The target was a bacterial cyclophilin TM1367-like domain-containing protein.

Target sequence: MIEPGKLVRVKIGDLTLNAELYRSDAAEDFWESLPQSGTVNRWGQEVYAAIPLQLEPTAEDREVVFVGELAYWPPGSALCVFWGPTPASRSPEEIRAASKVIPLGRLRIVPTPDLDSSQAGDTITVERAE

Starting nanobody, numbered sequentially along the chain: QVQLVESGGGLVQAGGSLRLSCAASGRTISNFEMAWFRQAPGKEREFVAAVFVTGVPVYADSVKGRFTISRDNAKNTVFLQMNSLKPEDTAVYYCAAARNRPSSNYGGRPDYWGQGTQVTVSS

Here is the predicted structure of the unmutated complex.
């Protein structure tokens, strides 16, 4: 990799996190749309929040995601942050979205206890951190 | 604190339809992510469908286009309309509720479960 991925700052309530976006077309569209803001909902060890961005499904979409992954969920037009199992997961080691998501990037540090404290109604924001 | 009671199961021929209901009591479902799971004999419980607090539904690939989940918050009830049923859909179907603010945070599992209703699809 000649250049690093684009850095973003993710705030969930009082929690501030750093993430690096992938180099995909979807991640670039997300980057160009920043800043983004939405109201958090919880789905196991995931937050999701509707944002005013429409991304179309791609061949790179997947249901199983990595710990700390940021993704876009087309059915809800939602930004998602995953850090552990969801109700759709089949084992404690599997992080599975309710349906296919479009991968966007990864958190650099995944502070599970802090993320577990996030609540529906919190605000999530994402902004460029460059 | 939330009780979930499923109904509407039974025996149906392949290609037929059933409508499951999940009546909730104790608390309003308006703040819960609601889902249906199923478990066939000798298999692990699997996710079928969810309807989120936003009203957005999602489905497992095996049931897309055949099943429809919905919620009626005023009646405190969740529904699963099952069409074009196949023998592979035979299972005990469970209604589940996940808090939109998890209090115990155990692996993302739903907080409340119904006792289940049997669906049997004959070939």
């Amino acid at each position: 990799m000649i250049e690093p991925g684009k850095l973003v700052r993710v705030k969930i309530g009082d929690l501030t996190l750093n993430a690096e976006l992938y180099r995909s077309d979807a991640a670039e569209d997300f980057w160009e749309s920043l800043p983004q803001s939405g109201t958090v909902n919880r789905w196991g060890q995931e937050v999701y929040a509707a944002i005013p961005l429409q991304l179309e499904p791609t061949a790179e979409d997947r249901e199983v995601v990595f710990v700390g992954e940021l993704a876009y969920w087309p059915p809800g037009s939602a930004l998602c942050v995953f850090w552990g199992p969801t109700p759709a997961s089949r084992s404690p080691e599997e992080i599975r979205a309710a349906s296919k998501v479009i991968p966007l990037g990864r958190l650099r540090i995944v502070p599970t206890p802090d993320l577990d404290s996030s609540q529906a109604g919190d605000t999530i924001t994402v902004e460029r951190a460059e | 604190q939330v009780q979930l009671v499923e109904s509407g199961g039974g025996l149906v021929q392949a290609g037929g339809s059933l409508r499951l209901s999940c009546a909730a009591s104790g608390r309003t479902i308006s703040n819960f992510e609601m889902a249906w799971f199923r478990q066939a004999p000798g298999k692990e419980r699997e996710f079928v469908a969810a309807v989120f607090v936003t009203g957005v539904p999602v489905y497992a690939d095996s049931v897309k286009g055949r099943f429809t989940i919905s919620r009626d918050n005023a009646k405190n009830t969740v529904f699963l309309q099952m069409n074009s049923l196949k023998p592979e859909d035979t299972a005990v179907y469970y209604c589940a509720a996940a808090r939109n603010r998890p209090s115990s945070n155990y692996g993302g599992r739903p907080d409340y479960w119904g006792q289940g209703t049997q669906v049997t699809v004959s070939s």

All structures and binding effects described here were computed, not measured.

The first round substituted E to H at binder position 33, in CDR1, and P to G at position 102, in CDR3. Together they pushed predicted binding upward. Like the glutamate, H33 lay against target W43 and Y48, but it hydrogen-bonded to the backbone of target R42 instead of to Y48. Position 102 only grazed R42, before and after. A largely neutral ring may have suited these aromatic neighbors better than a carboxylate, although neither substitution was tested alone. This design became the reference, the best so far and the basis for further changes.

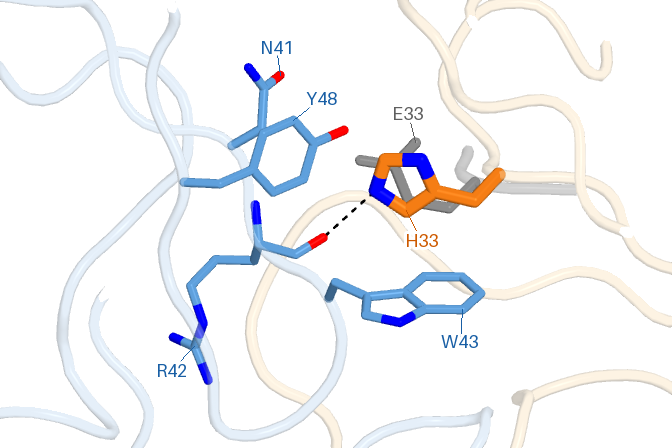
E to H at position 33, with the old side chain in gray, the new one in orange, and target N41, R42, W43 and Y48 in blue. Each close-up shows one of several predicted models, with close polar atoms joined by dashes; only those that persist from model to model count as bonds in the text.

After V to Y at position 58, in CDR2, and G to V at position 107, in CDR3, the binder showed a large loss in predicted affinity relative to the reference. V58 had rested on target W73, A98 and S99, while G107 had skimmed target P85, T86 and P92. The variant could not be placed reliably, so crowding by either larger side chain was only a possible explanation.

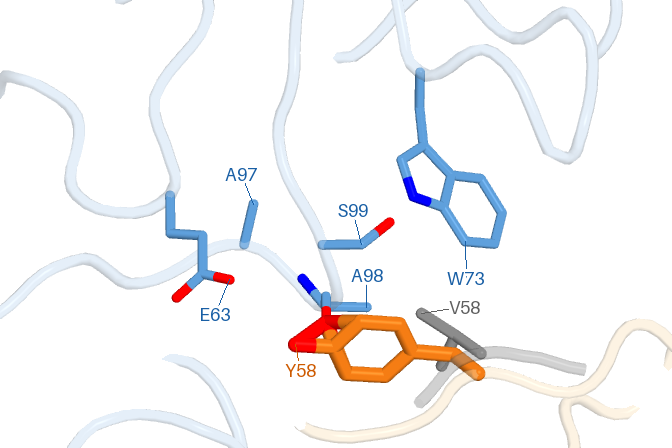
V to Y at position 58, near target E63, W73, A97, A98 and S99.

For the variant with R to G at position 109, in CDR3, the computed strength of binding grew. The arginine had made no lasting contact, whereas the backbone of G109 hydrogen-bonded to that of target T86. Glycine's flexibility probably let the main chains meet. Elsewhere, binder A98 settled against target P87, binder F47 left target W43 and A88, and binder D61 no longer sat near the like charge of target E63. This variant became the reference.

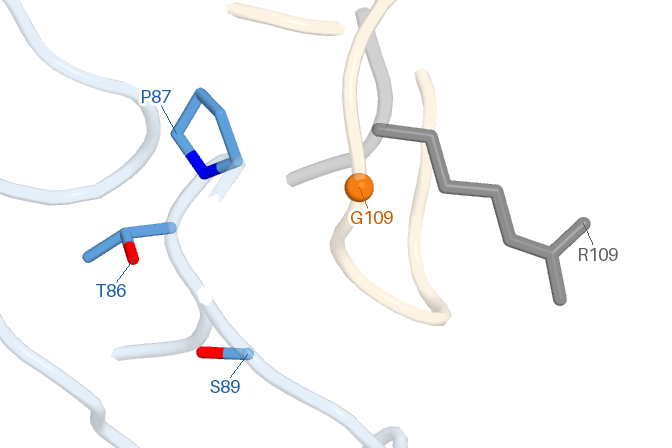
R to G at position 109, near target T86, P87 and S89.

Substituting N to S at position 100 and G to P at position 107, both in CDR3, yielded a binder predicted to grip the target far less firmly than the reference. N100 had packed against target N41 and hydrogen-bonded to it and to the R42 backbone. Serine reached R42 through its own backbone but gave up N41. P107 only brushed target P85, and the bond between binder G109 and target T86 disappeared. Either the shorter side chain or a stiffer loop could have been responsible.

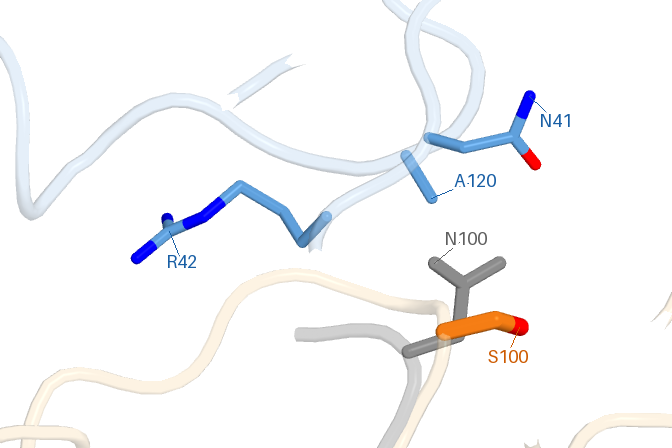
N to S at position 100, near target N41, R42 and A120.

In the fifth round, Y to V at position 106, in CDR3, left predicted binding essentially where it was. Both residues made only glancing contact with target P85, suggesting that the aromatic ring contributed little. Binder D61 again approached target E63, with no evident net cost. The reference kept its tyrosine.

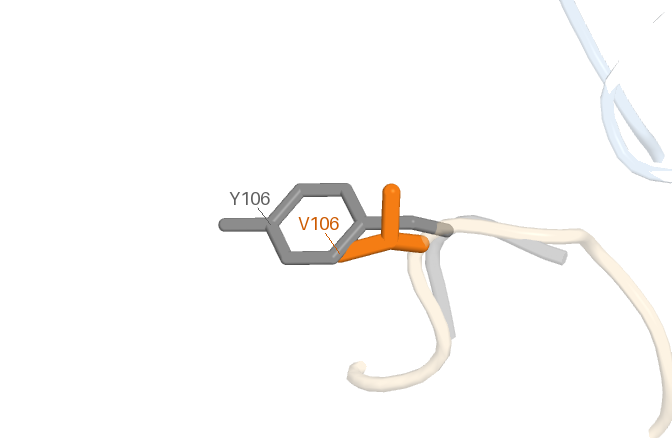
Y to V at position 106, with no target residue close enough to be drawn.

After V to L at position 53, in CDR2, the binder showed about the same computed affinity as the reference. Valine had lightly touched target N41 and Y48, and leucine grazed only N41. This peripheral position apparently had room for a longer side chain but offered it nothing, and the substitution was not kept.

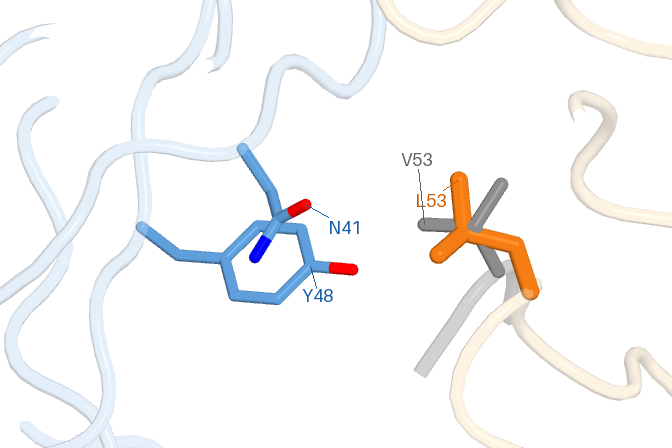
V to L at position 53, near target N41 and Y48.

For the variant with G to I at position 109, the predicted strength of binding shrank. The backbone bond to target T86 vanished, and binder A98 left target P87. Framework contacts returned, with binder F37 against target P87 and binder F47 against target W43 and A88, but evidently did not compensate. Isoleucine thus resembled the original arginine, supporting the idea that a bulky residue here kept the backbones apart. G109 stayed.

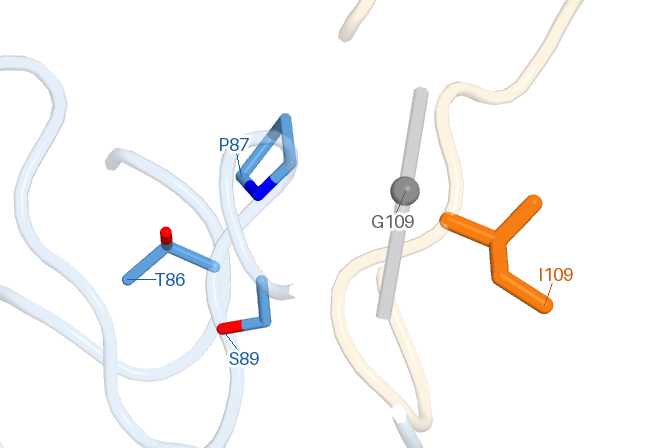
G to I at position 109, near target T86, P87 and S89.

Substituting F to Y at position 52, in CDR2, and R to V at position 99, in CDR3, yielded a binder expected to hold the target much less firmly than the reference. F52 had nestled among target W43, Y48, W73 and A98. Tyrosine kept the aromatic partners but lost target A98, which binder F47 now touched. Position 99 remained at the fringe of target R42. The added hydroxyl may have fitted this hydrophobic patch poorly, though an effect of V99 on its loop could not be excluded.

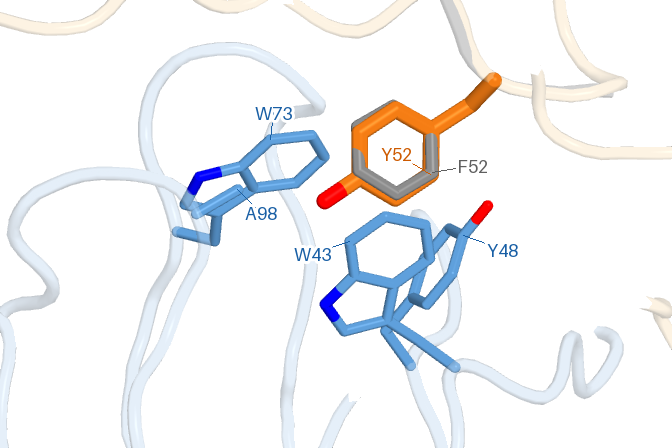
F to Y at position 52, among target W43, Y48, W73 and A98.

In the ninth round, N to K at position 100 and P to E at position 110, in CDR3, pushed predicted binding sharply downward. In the reference, N100 bonded to target N41 and R42, and P110 leaned on target P87. No dependable complex emerged for the variant. Lysine may have been too long to reproduce the asparagine's bonds, or glutamate a poor partner for the proline ring.

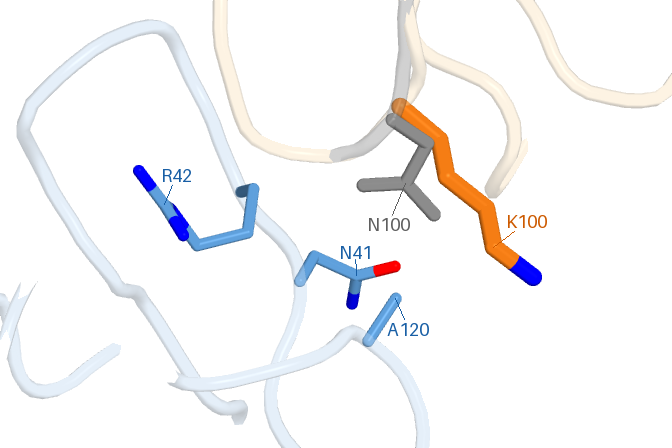
N to K at position 100, laid onto the reference pose beside target N41, R42 and A120.

After N to H at position 100 and P to M at position 110, the binder showed a steep loss in modelled affinity. Its placement was again uncertain, leaving no trustworthy contacts to compare with the old ones at target N41, R42 and P87. Because these replacements were largely neutral, added charge alone seemed unlikely to explain both this round and the previous one.

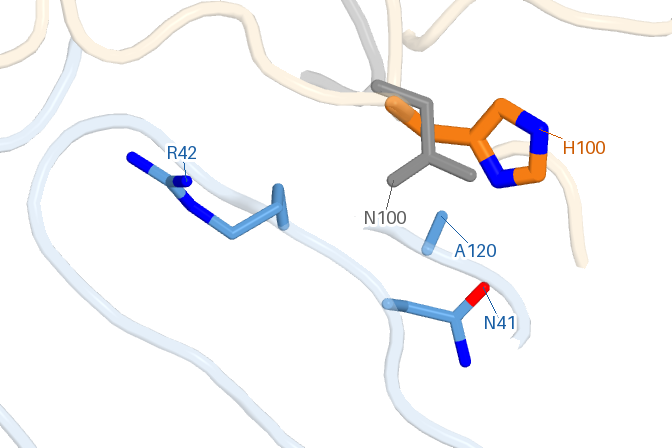
N to H at position 100, near target N41, R42 and A120.

For the variant with F to H at position 52 and A to S at binder position 98, in CDR3, the computed strength of binding shrank greatly. H52 stayed against target W43, Y48 and W73 and even hydrogen-bonded to Y48, but lost target A98. Binder S98 touched target P87 as the alanine had. Both polar rings tried at position 52 had therefore lost the same contact, which suggested a preference for phenylalanine, although neither was tested alone.

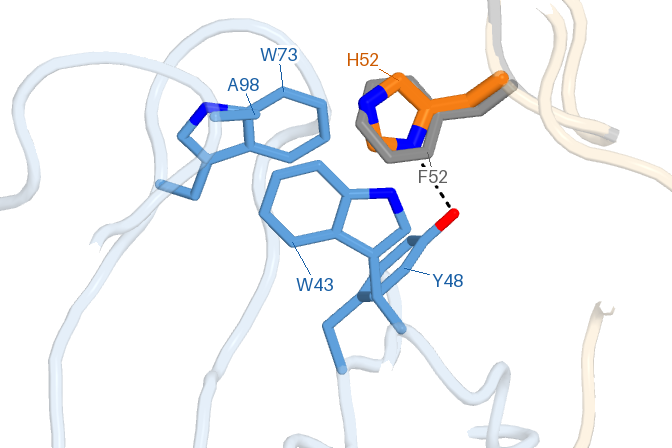
F to H at position 52, among target W43, Y48, W73 and A98.

Substituting H to R at position 33 yielded a binder predicted to grip far less firmly than the reference. Histidine had fitted against target W43 and Y48 while bonding to the R42 backbone, but with arginine no convincing binding arrangement was found. The loss belonged to this substitution alone, plausibly because a long, charged side chain could not fit where the compact ring had.

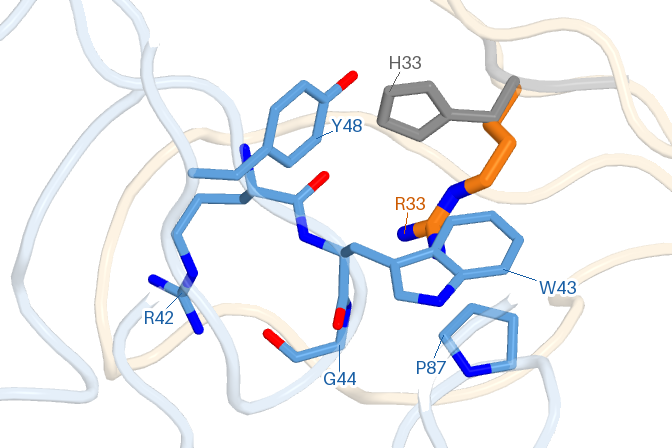
H to R at position 33, laid onto the reference pose beside target R42, W43, G44, Y48 and P87.

In the thirteenth round, V to D at position 58 and N to L at position 100 drove computed binding far downward. V58 had lain against target W73, P75 and S99, and N100 had bonded to target N41 and R42. The variant's contacts could not be established. Aspartate would have brought charge to a mostly nonpolar surface, and leucine's side chain could not form hydrogen bonds, so either may have hurt.

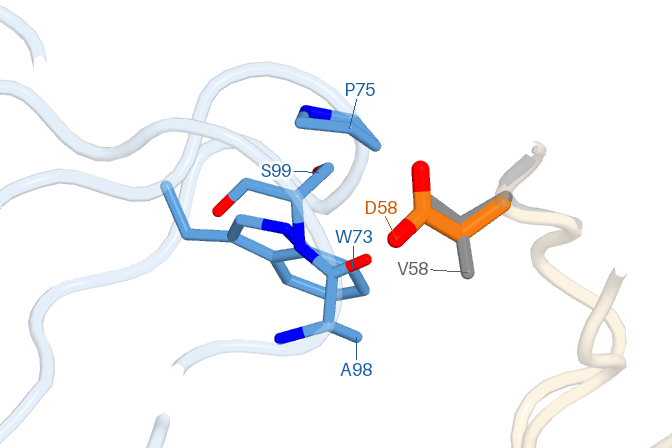
V to D at position 58, laid onto the reference pose beside target W73, P75, A98 and S99.

After Y to P at position 106 and P to H at position 110, the binder showed a gain in predicted affinity over the reference, which had stood since the third round. H110 preserved the packing against target P87 and added a hydrogen bond to its backbone, while P106, like the tyrosine, scarcely reached target P85. The new bond was a plausible cause, but proline may also have helped shape the loop. Both substitutions entered the reference.

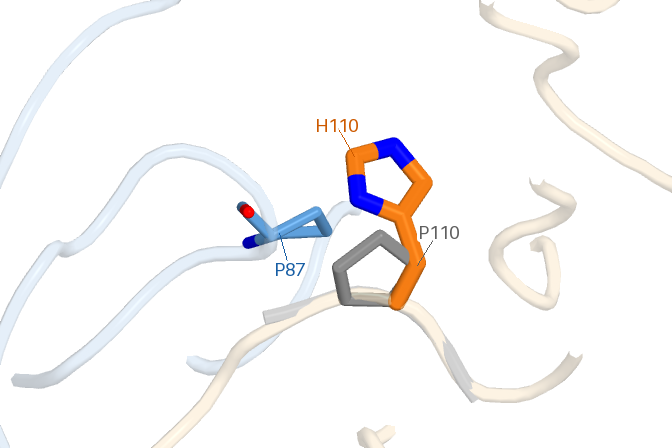
P to H at position 110, beside target P87.

For the variant with G to S at both positions 102 and 108, in CDR3, the modelled strength of binding fell steeply. G102 had brushed target R42 and G44, whereas S102 hydrogen-bonded to the backbone of target D116. S108 lost the glycine's faint contact with target P85 and T86, and neighboring binder G109 lost its bond to T86. The serines may have reshaped the loop at a cost that the new bond could not repay, and they were not kept.

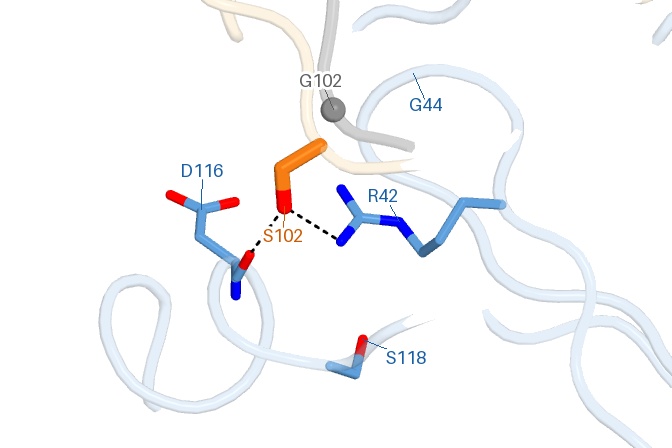
G to S at position 102, near target R42, G44, D116 and S118.

The best design was therefore that of the fourteenth round. It carried E to H at position 33, P to G at 102, Y to P at 106, R to G at 109 and P to H at 110. Its interface was modelled with confidence, and its predicted binding was far better than that of the starting nanobody.

Final sequence: QVQLVESGGGLVQAGGSLRLSCAASGRTISNFHMAWFRQAPGKEREFVAAVFVTGVPVYADSVKGRFTISRDNAKNTVFLQMNSLKPEDTAVYYCAAARNRGSSNPGGGHDYWGQGTQVTVSS

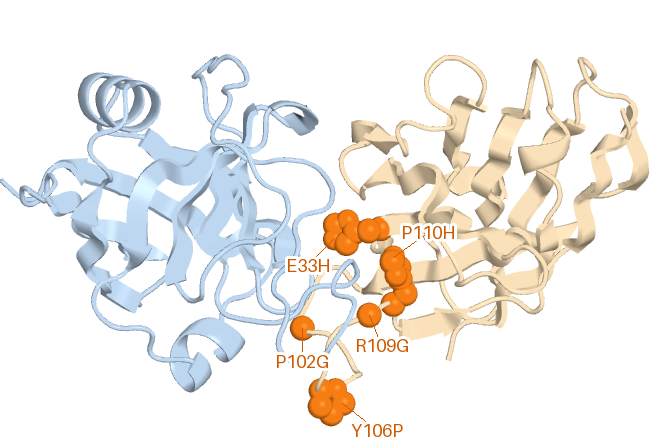
The final complex, with the target in pale blue, the binder in pale orange, and side chains that differ from the start as orange spheres.

Overall, the predictions favored a binder that covered the target's aromatic patch of W43, Y48 and W73 with compact rings and nonpolar side chains. Binder F52 spanned the patch, V56 and V58 lay against target W73, and H33 combined ring packing with a bond to the target's R42 backbone. Beside the patch, they favored a short amide at binder position 100 to engage target N41 and R42. At the target's T86 and P87 loop, they favored glycine at binder position 109 for a close backbone approach, with binder A98 packing against P87 and H110 both packing and hydrogen-bonding there.

The predictions argued against arginine at binder position 33 and bulk at 109. Less certainly, because the substitutions came in pairs, they disfavored polar rings at 52, large or charged residues at 58, and replacement of N100 or of the glycines at 102, 107 and 108. The hydrophobic exchanges tried alone at peripheral positions 53 and 106 made little difference, and a new hydrogen bond was no assurance of better predicted binding when an established contact was lost alongside it.